# Designing a minibinder against a C-type lectin domain-containing protein

The target was a C-type lectin domain-containing protein from Otomorpha.

Target sequence: RNQHKTTLEKLSRLNHSTGCAIHWIHSGGKCYYYSTVKMNWTQSRDHCVTLGGHLVIINSKAEQDFVTSNVEETHWIGLNDVDTEGHWVWVNNQPVNNSVEFWMKRENETSEPDNWTKFHPDGEDCAGLGHPGAETDFWMDAYCFEEKRFVCEAAAAV

Starting binder sequence: SEEDERILEMWFRIADRLLDMLETMRLSRREREATQDAANFAALQIQKYLRRREEAERREREQQ

A model of the two together, with the target as the first chain:
Amino acid sequence: RNQHKTTLEKLSRLNHSTGCAIHWIHSGGKCYYYSTVKMNWTQSRDHCVTLGGHLVIINSKAEQDFVTSNVEETHWIGLNDVDTEGHWVWVNNQPVNNSVEFWMKRENETSEPDNWTKFHPDGEDCAGLGHPGAETDFWMDAYCFEEKRFVCEAAAAV
Amino acid sequence: SEEDERILEMWFRIADRLLDMLETMRLSRREREATQDAANFAALQIQKYLRRREEAERREREQQ
């Protein structure tokens, strides 16, 4: 509709005025880019850098909620344990804050998560948002060579 | 689906209201920032439901 086209044009101009590049979405002083193509984790990391940002680093519940609101399939985030198995770090080399974790839970399991890492002999684990379908709000580990969409973030230009 | 189309139209109406507030109302700095963030969130939702529509239309073409 003609009104919808006008609305989209206004929203695009508004977003640009907040200091984000075209196709990035502003929230809370940051800009977020949701890829339209699939890449493995390393390619995704490097692609975010070429765009002027990095794979998303989630620092709060509010940020987790915002970032997941637009995902309907798994998206890579900036979390991995490629250097030391079982030790998850963000792409800025900061460890995961224990009070700000969103790993998918399994109600009937009492075993440590480390048991499942023994069954990934070829890969370092990388993290993504969500499952196809209903559980897009949680972090999940995946084989880093899988091709997935990804989310980049960058600081908004003031 | 019919539900997706209703939700998409709702987000367009929300976006229009927020844009009108930014254009016509006298807002404090905090109010303007919050209204801008709300409009960007609406844009994100519109993008999501437009992608759903495009996927559904593609599937229909592939079934012909």
């Amino acid at each position: 509709r003609n009104q919808h086209k006008t609305t989209l044009e206004k929203l695009s101009r508004l977003n640009h005025s907040t200091g984000c590049a075209i196709h990035w979405i502003h929230s809370g002083g940051k800009c977020y880019y949701y890829s339209t193509v699939k890449m493995n984790w390393t390619q995704s990391r490097d692609h975010c850098v070429t765009l002027g940002g990095h794979l998303v680093i989630i620092n709060s519940k509010a940020e987790q909620d915002f970032v997941t609101s637009n995902v309907e399939e798994t998206h890579w985030i900036g979390l991995n344990d490629v250097d030391t198995e079982g030790h998850w770090v963000w792409v800025n080399n900061q460890p995961v804050n224990n009070s700000v974790e969103f790993w998918m839970k399994r109600e009937n399991e009492t075993s440590e998560p480390d048991n499942w890492t023994k069954f990934h002999p070829d890969g370092e684990d990388c993290a993504g948002l969500g499952h196809p379908g209903a559980e897009t709000d949680f972090w999940m580990d995946a084989y880093c060579f899988e091709e997935k969409r990804f989310v980049c973030e960058a600081a908004a230009a003031v | 689906s019919e539900e997706d189309e209703r939700i998409l139209e709702m987000w367009f109406r929300i976006a229009d209201r927020l844009l009108d507030m930014l254009e016509t109302m006298r807002l404090s700095r905090r109010e303007r920032e919050a209204t801008q963030d709300a409009a960007n969130f609406a844009a994100l939702q519109i993008q999501k439901y437009l992608r759903r529509r495009e996927e559904a239309e593609r599937r229909e073409r592939e079934q012909q």

All structures and binding outcomes described here were predicted by computer rather than measured.

## Aromatic contacts on the two binder helices

With F to M at position 12, the first variant ranked below the starting design in predicted binding. On the binder's first helix, F12 had rested against target residues H4, T7 and L8. The methionine variant could not be placed on the target with confidence, so its contacts were unknown. A flexible chain may have been a poor substitute for a broad, rigid ring.

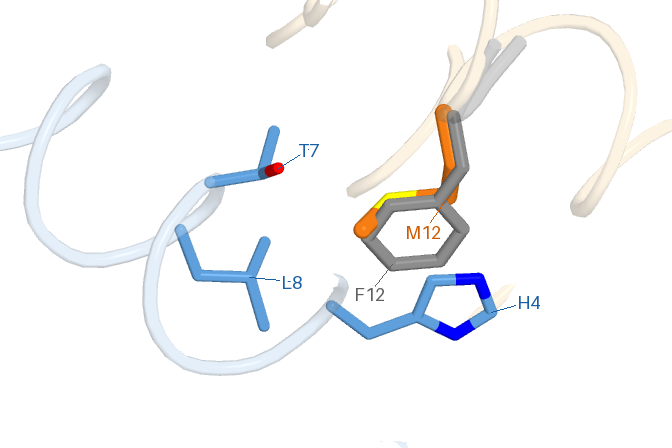
F to M at binder position 12, with the old side chain in gray, the new one in orange and target residues H4, T7 and L8 in blue. Each close-up shows one of several predicted models, with close polar atoms joined by dashes; the discussion ignores those that don't recur across predictions.

For F to L at position 12, the prediction was weaker binding. Again, no reliable model of the complex emerged. Leucine and methionine are both hydrophobic, which suggested that the target patch at H4, T7 and L8 needed the size or flatness of a ring as well. The starting design remained the running best.

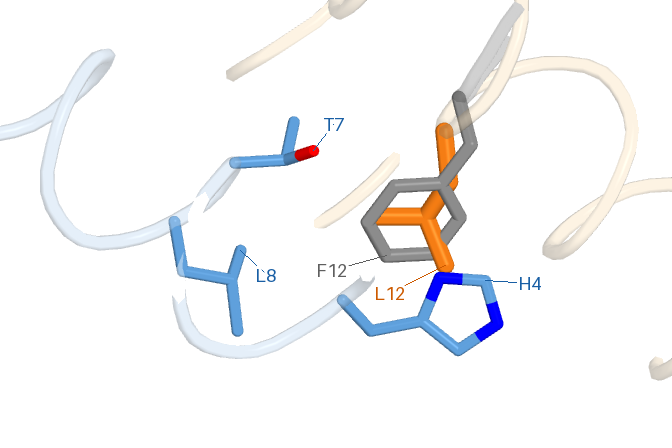
F to L at binder position 12, beside target residues H4, T7 and L8.

The binding outlook for F to M at position 41 was likely neutral. On the binder's second helix, F41 had touched target F66 and S69, whereas methionine reached only F66. Nonpolar contact with F66 was apparently sufficient here, but the replacement offered no advantage and was not kept.

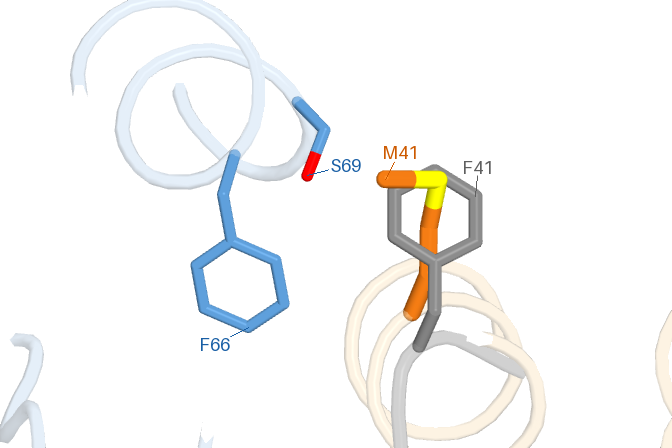
F to M at binder position 41, beside target residues F66 and S69.

## The second helix and its neighbors

For binding to the target, N to F at position 40 was predicted to be highly beneficial. Asparagine had formed a hydrogen bond to the backbone of target H26, while phenylalanine lay across target L14, N15, T18 and H26. Burying this wider surface probably outweighed the lost bond.

Elsewhere, binder Q45 gained a hydrogen bond to target S69, and binder R51 exchanged its bonding to target N70 for the backbone of target S35. This variant became the running best, and F40 was carried forward.

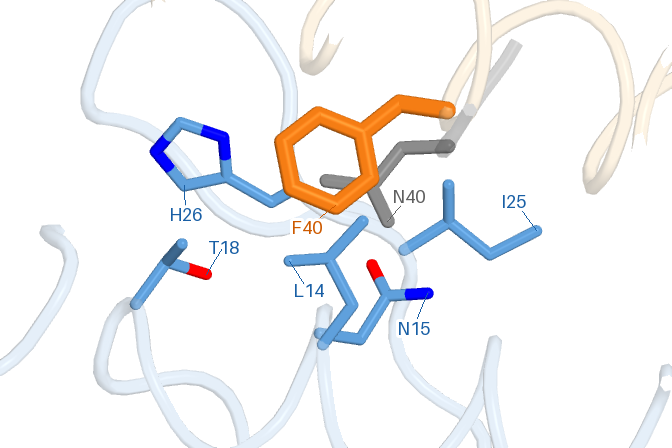
N to F at binder position 40, among target residues L14, N15, T18, I25 and H26.

Introducing Q to L at position 47 was expected to lower binding. Glutamine had both touched target I25 and hydrogen-bonded to target N70, whereas leucine, which has no polar side-chain group, merely leaned against N70. Binder F41, Q45 and K48 also lost their contacts with target S69, so the amide may have helped seat this stretch of helix. Q47 was retained.

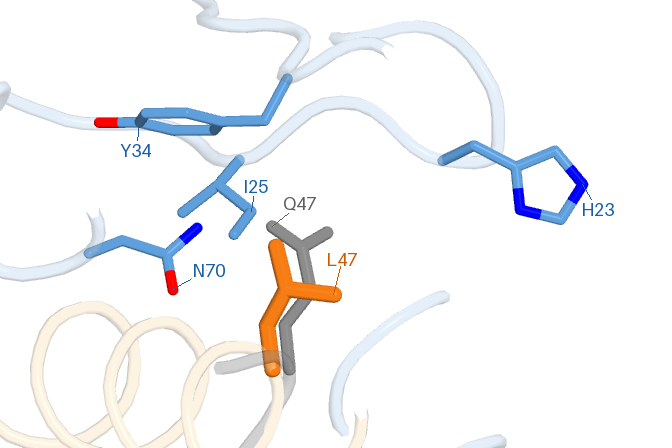
Q to L at binder position 47, near target residues H23, I25, Y34 and N70.

In the calculations, L to I at position 50 appeared to be neutral. Both side chains only grazed target L8, so moving the branch point probably mattered little. Binder D16 lost a hydrogen bond to target Q3 without evident cost, and the running best was unchanged.

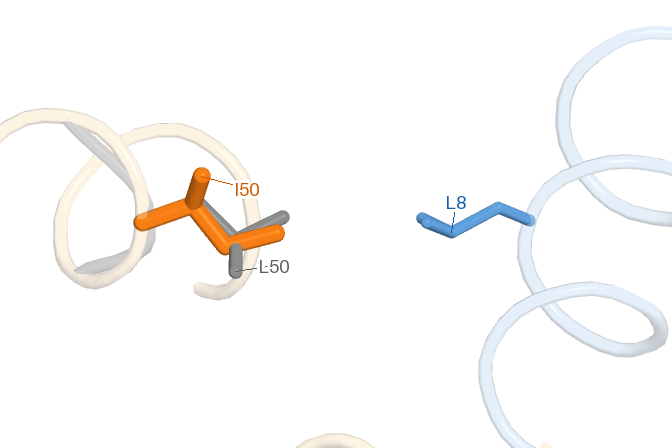
L to I at binder position 50, near target residue L8.

With R to T at position 51, the variant ranked far below the running best in predicted binding. Arginine had lain against target Y34 and hydrogen-bonded to the backbone of Y34 and S35, despite the nearby positive charge of target R149. Threonine made only glancing contact with R149, and the bonds from binder Q45 to target S69 and binder Q47 to target N70 disappeared. Arginine's reach and bonding seemed worth more than any relief from charge repulsion.

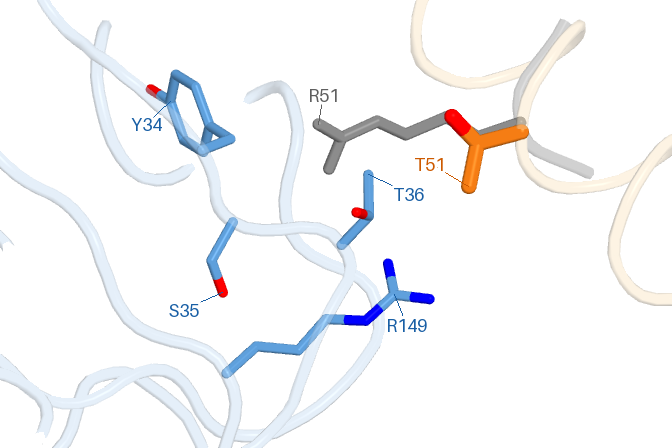
R to T at binder position 51, near target residues Y34, S35, T36 and R149.

For Q to N at position 45, the computed verdict was much worse binding. Glutamine had hydrogen-bonded to target S69, but asparagine, with the same amide on a chain one carbon shorter, found no stable partner. Binder K48 also lost its bond to the backbone of target S69, although it gained a salt bridge with target E72. Insufficient reach was a plausible cause, and the replacement was discarded.

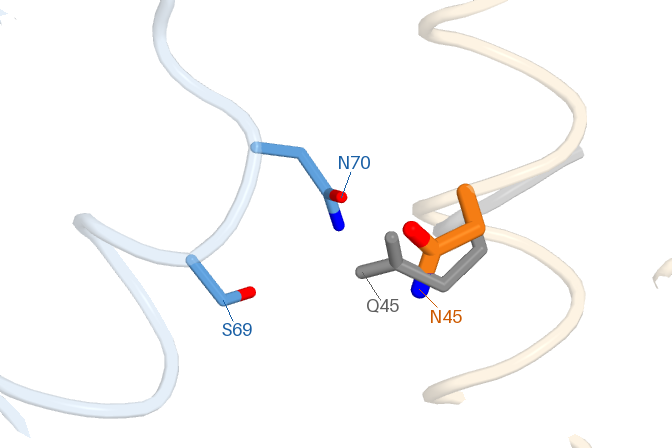
Q to N at binder position 45, beside target residues S69 and N70.

On the neighboring first helix, the binding outlook for L to Y at position 19 was likely negative. Leucine had fitted against target K10 and L11, while tyrosine touched only K10. That lysine also switched its salt bridge from binder E23 to binder D16. The larger ring probably suited this space less well and disturbed the charged residues around it, and L19 stayed.

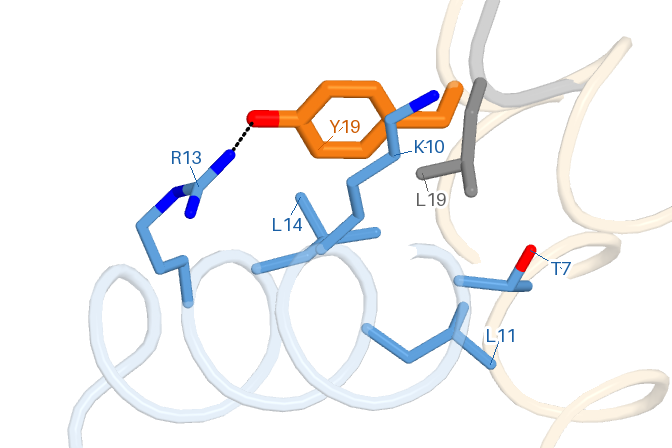
L to Y at binder position 19, among target residues T7, K10, L11, R13 and L14.

Back on the second helix, N in place of arginine, R to N at position 51, was predicted to be very harmful to binding. Asparagine made no lasting contact where arginine had engaged target Y34 and S35, and binder L44 lost touch with target I25. Together with the threonine result, this implied that a short polar side chain could not span the gap.

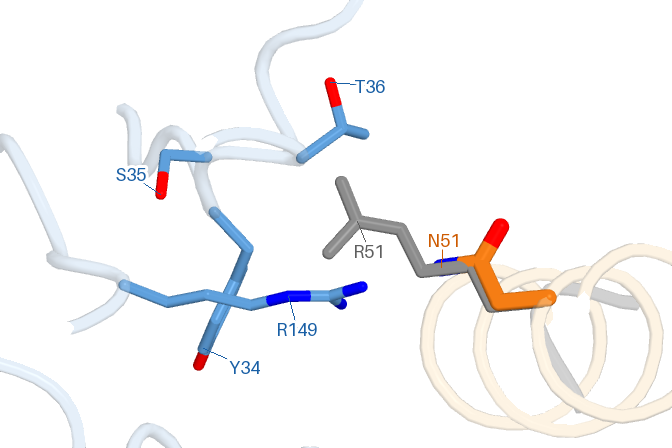
R to N at binder position 51, near target residues Y34, S35, T36 and R149.

Introducing Q to M at position 45 was expected to raise binding. The hydrogen bond to target S69 gave way to packing against the same residue, and binder R51 gained a hydrogen bond to target H75. Methionine has roughly the reach of glutamine and sheds water more easily on burial. Set beside the asparagine result, this suggested that length mattered more here than the amide. The variant, carrying F40 and M45, became the running best.

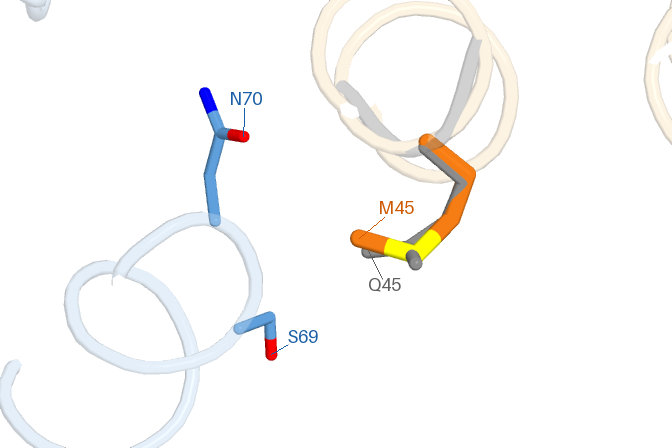
Q to M at binder position 45, beside target residues S69 and N70.

## Along the target's N-terminal helix

According to the model, Q to E at position 36 made little difference to binding. Glutamine and glutamate are nearly the same shape, and each rested against target L14. The added negative charge found no salt bridge and seemed to carry no penalty. Q36 was kept.

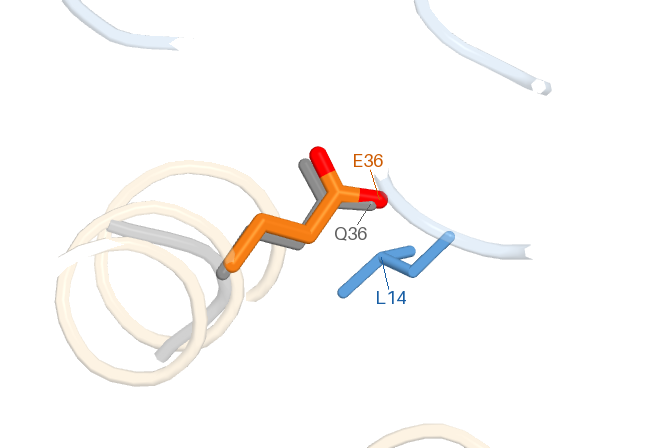
Q to E at binder position 36, beside target residue L14.

With F to Y at position 12, the variant ranked alongside the running best in predicted binding. Tyrosine preserved the contacts with target H4, T7 and L8, although binder R51 lost its bond to the backbone of target S35. The contrast with methionine and leucine strengthened the inference that this site favored an aromatic ring. The hydroxyl brought no clear gain, and F12 remained.

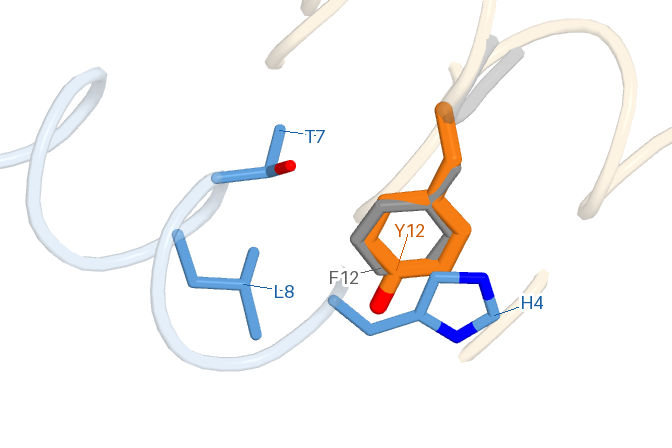
F to Y at binder position 12, beside target residues H4, T7 and L8.

For A to L at position 43, the prediction was essentially unchanged binding. Both residues touched target L11, but several contacts shifted around the larger one. Binder E9 gained a salt bridge with target R1, and binder R51 traded the backbone of target S35 for bonds to target N70. Meanwhile, binder L22 left target L14, and binder Q47 lost its bond to target N70. Gains and losses may have cancelled, and the replacement was not adopted.

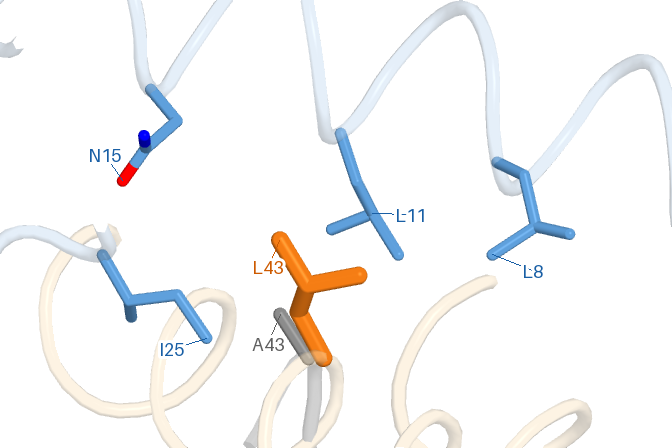
A to L at binder position 43, among target residues L8, L11, N15 and I25.

The binding outlook for E to Y at position 9 was likely neutral. Glutamate had hydrogen-bonded to target H4, and tyrosine lay against that histidine instead, while binder R51 again lost its bond to target S35. Either kind of contact with the histidine appeared adequate, and E9 was retained.

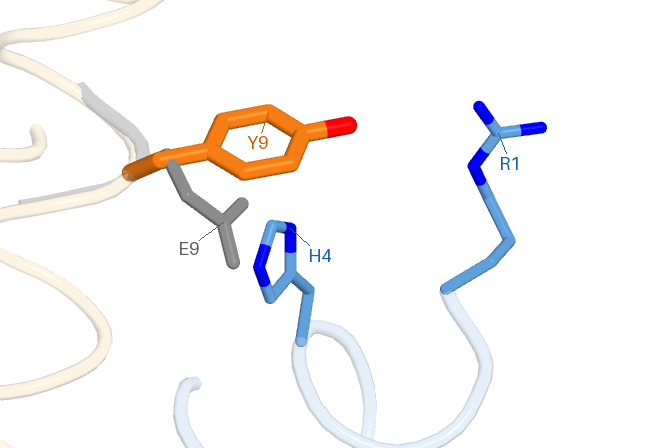
E to Y at binder position 9, near target residues R1 and H4.

## The surface around target I25 and N70

For binding to the target, L to W at position 44 was predicted to be strongly detrimental. Leucine had nestled among target I25, Y34, F66 and N70. Tryptophan kept these partners and added target S69, and binder K48 gained a salt bridge with target E72. However, binder F41 lost target F66 and S69, and binder M45 also lost S69. The bulky ring probably gained its contact by crowding out its neighbors, and L44 stayed.

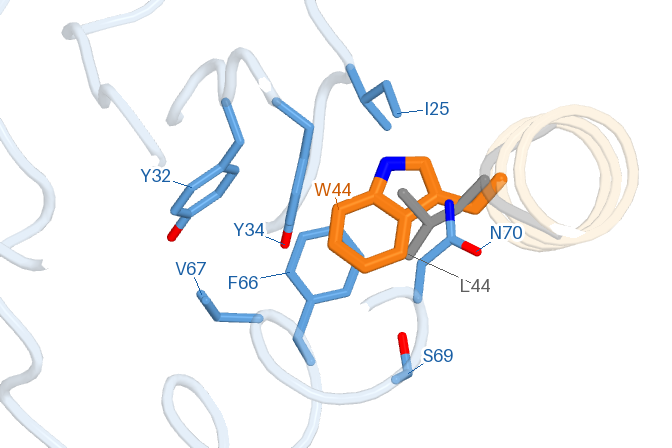
L to W at binder position 44, among target residues including I25, Y34, F66, S69 and N70.

Introducing Q to L at position 47, this time alongside M45, was expected to lower binding sharply. As before, leucine touched target N70 but gave up the hydrogen bond to it and the contact with target I25. Losses in both backgrounds supported a need for the amide, although the contacts did not explain why this penalty was larger.

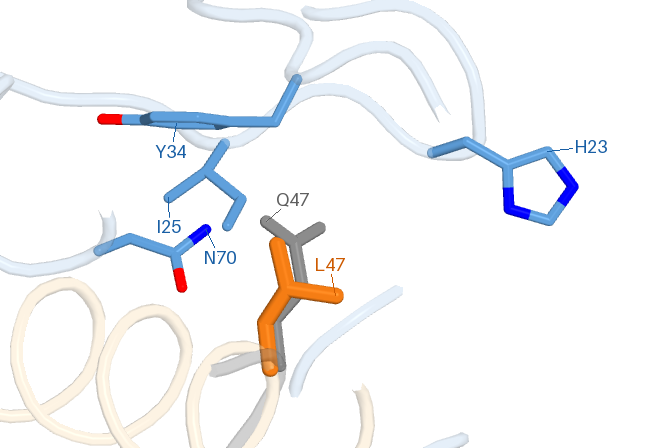
Q to L at binder position 47, with target residues H23, I25, Y34 and N70.

## What the predictions favored

The best design overall combined N to F at position 40 with Q to M at position 45. It ranked far above the starting design in predicted binding, and its interface was modelled with confidence.

Final binder sequence: SEEDERILEMWFRIADRLLDMLETMRLSRREREATQDAAFFAALMIQKYLRRREEAERREREQQ

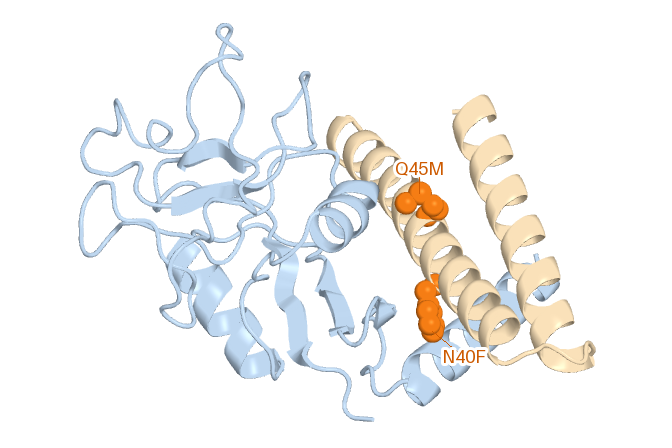
The whole final complex, with the target in pale blue, the binder in pale orange and the side chains that differ from the start as orange spheres.

Along the target's N-terminal helix, the predictions favored an aromatic ring at binder position 12, leucine over tyrosine at 19, and phenylalanine at 40, spanning from that helix to target H26. Around target I25, F66, S69 and N70, they favored a moderately sized hydrophobic residue at binder position 44, a long side chain at 45, preferably methionine, and a hydrogen-bonding glutamine at 47. At binder position 51 they favored arginine, which reached target S35 and H75 despite the like charge nearby.

Binder positions 9, 36, 41, 43 and 50 each tolerated the replacement tried, without predicted benefit. The changes to avoid, on these predictions, were removing the ring at 12, shortening the side chain at 45 or 51, replacing the amide at 47 with a nonpolar group, and putting a bulky ring at 19 or 44.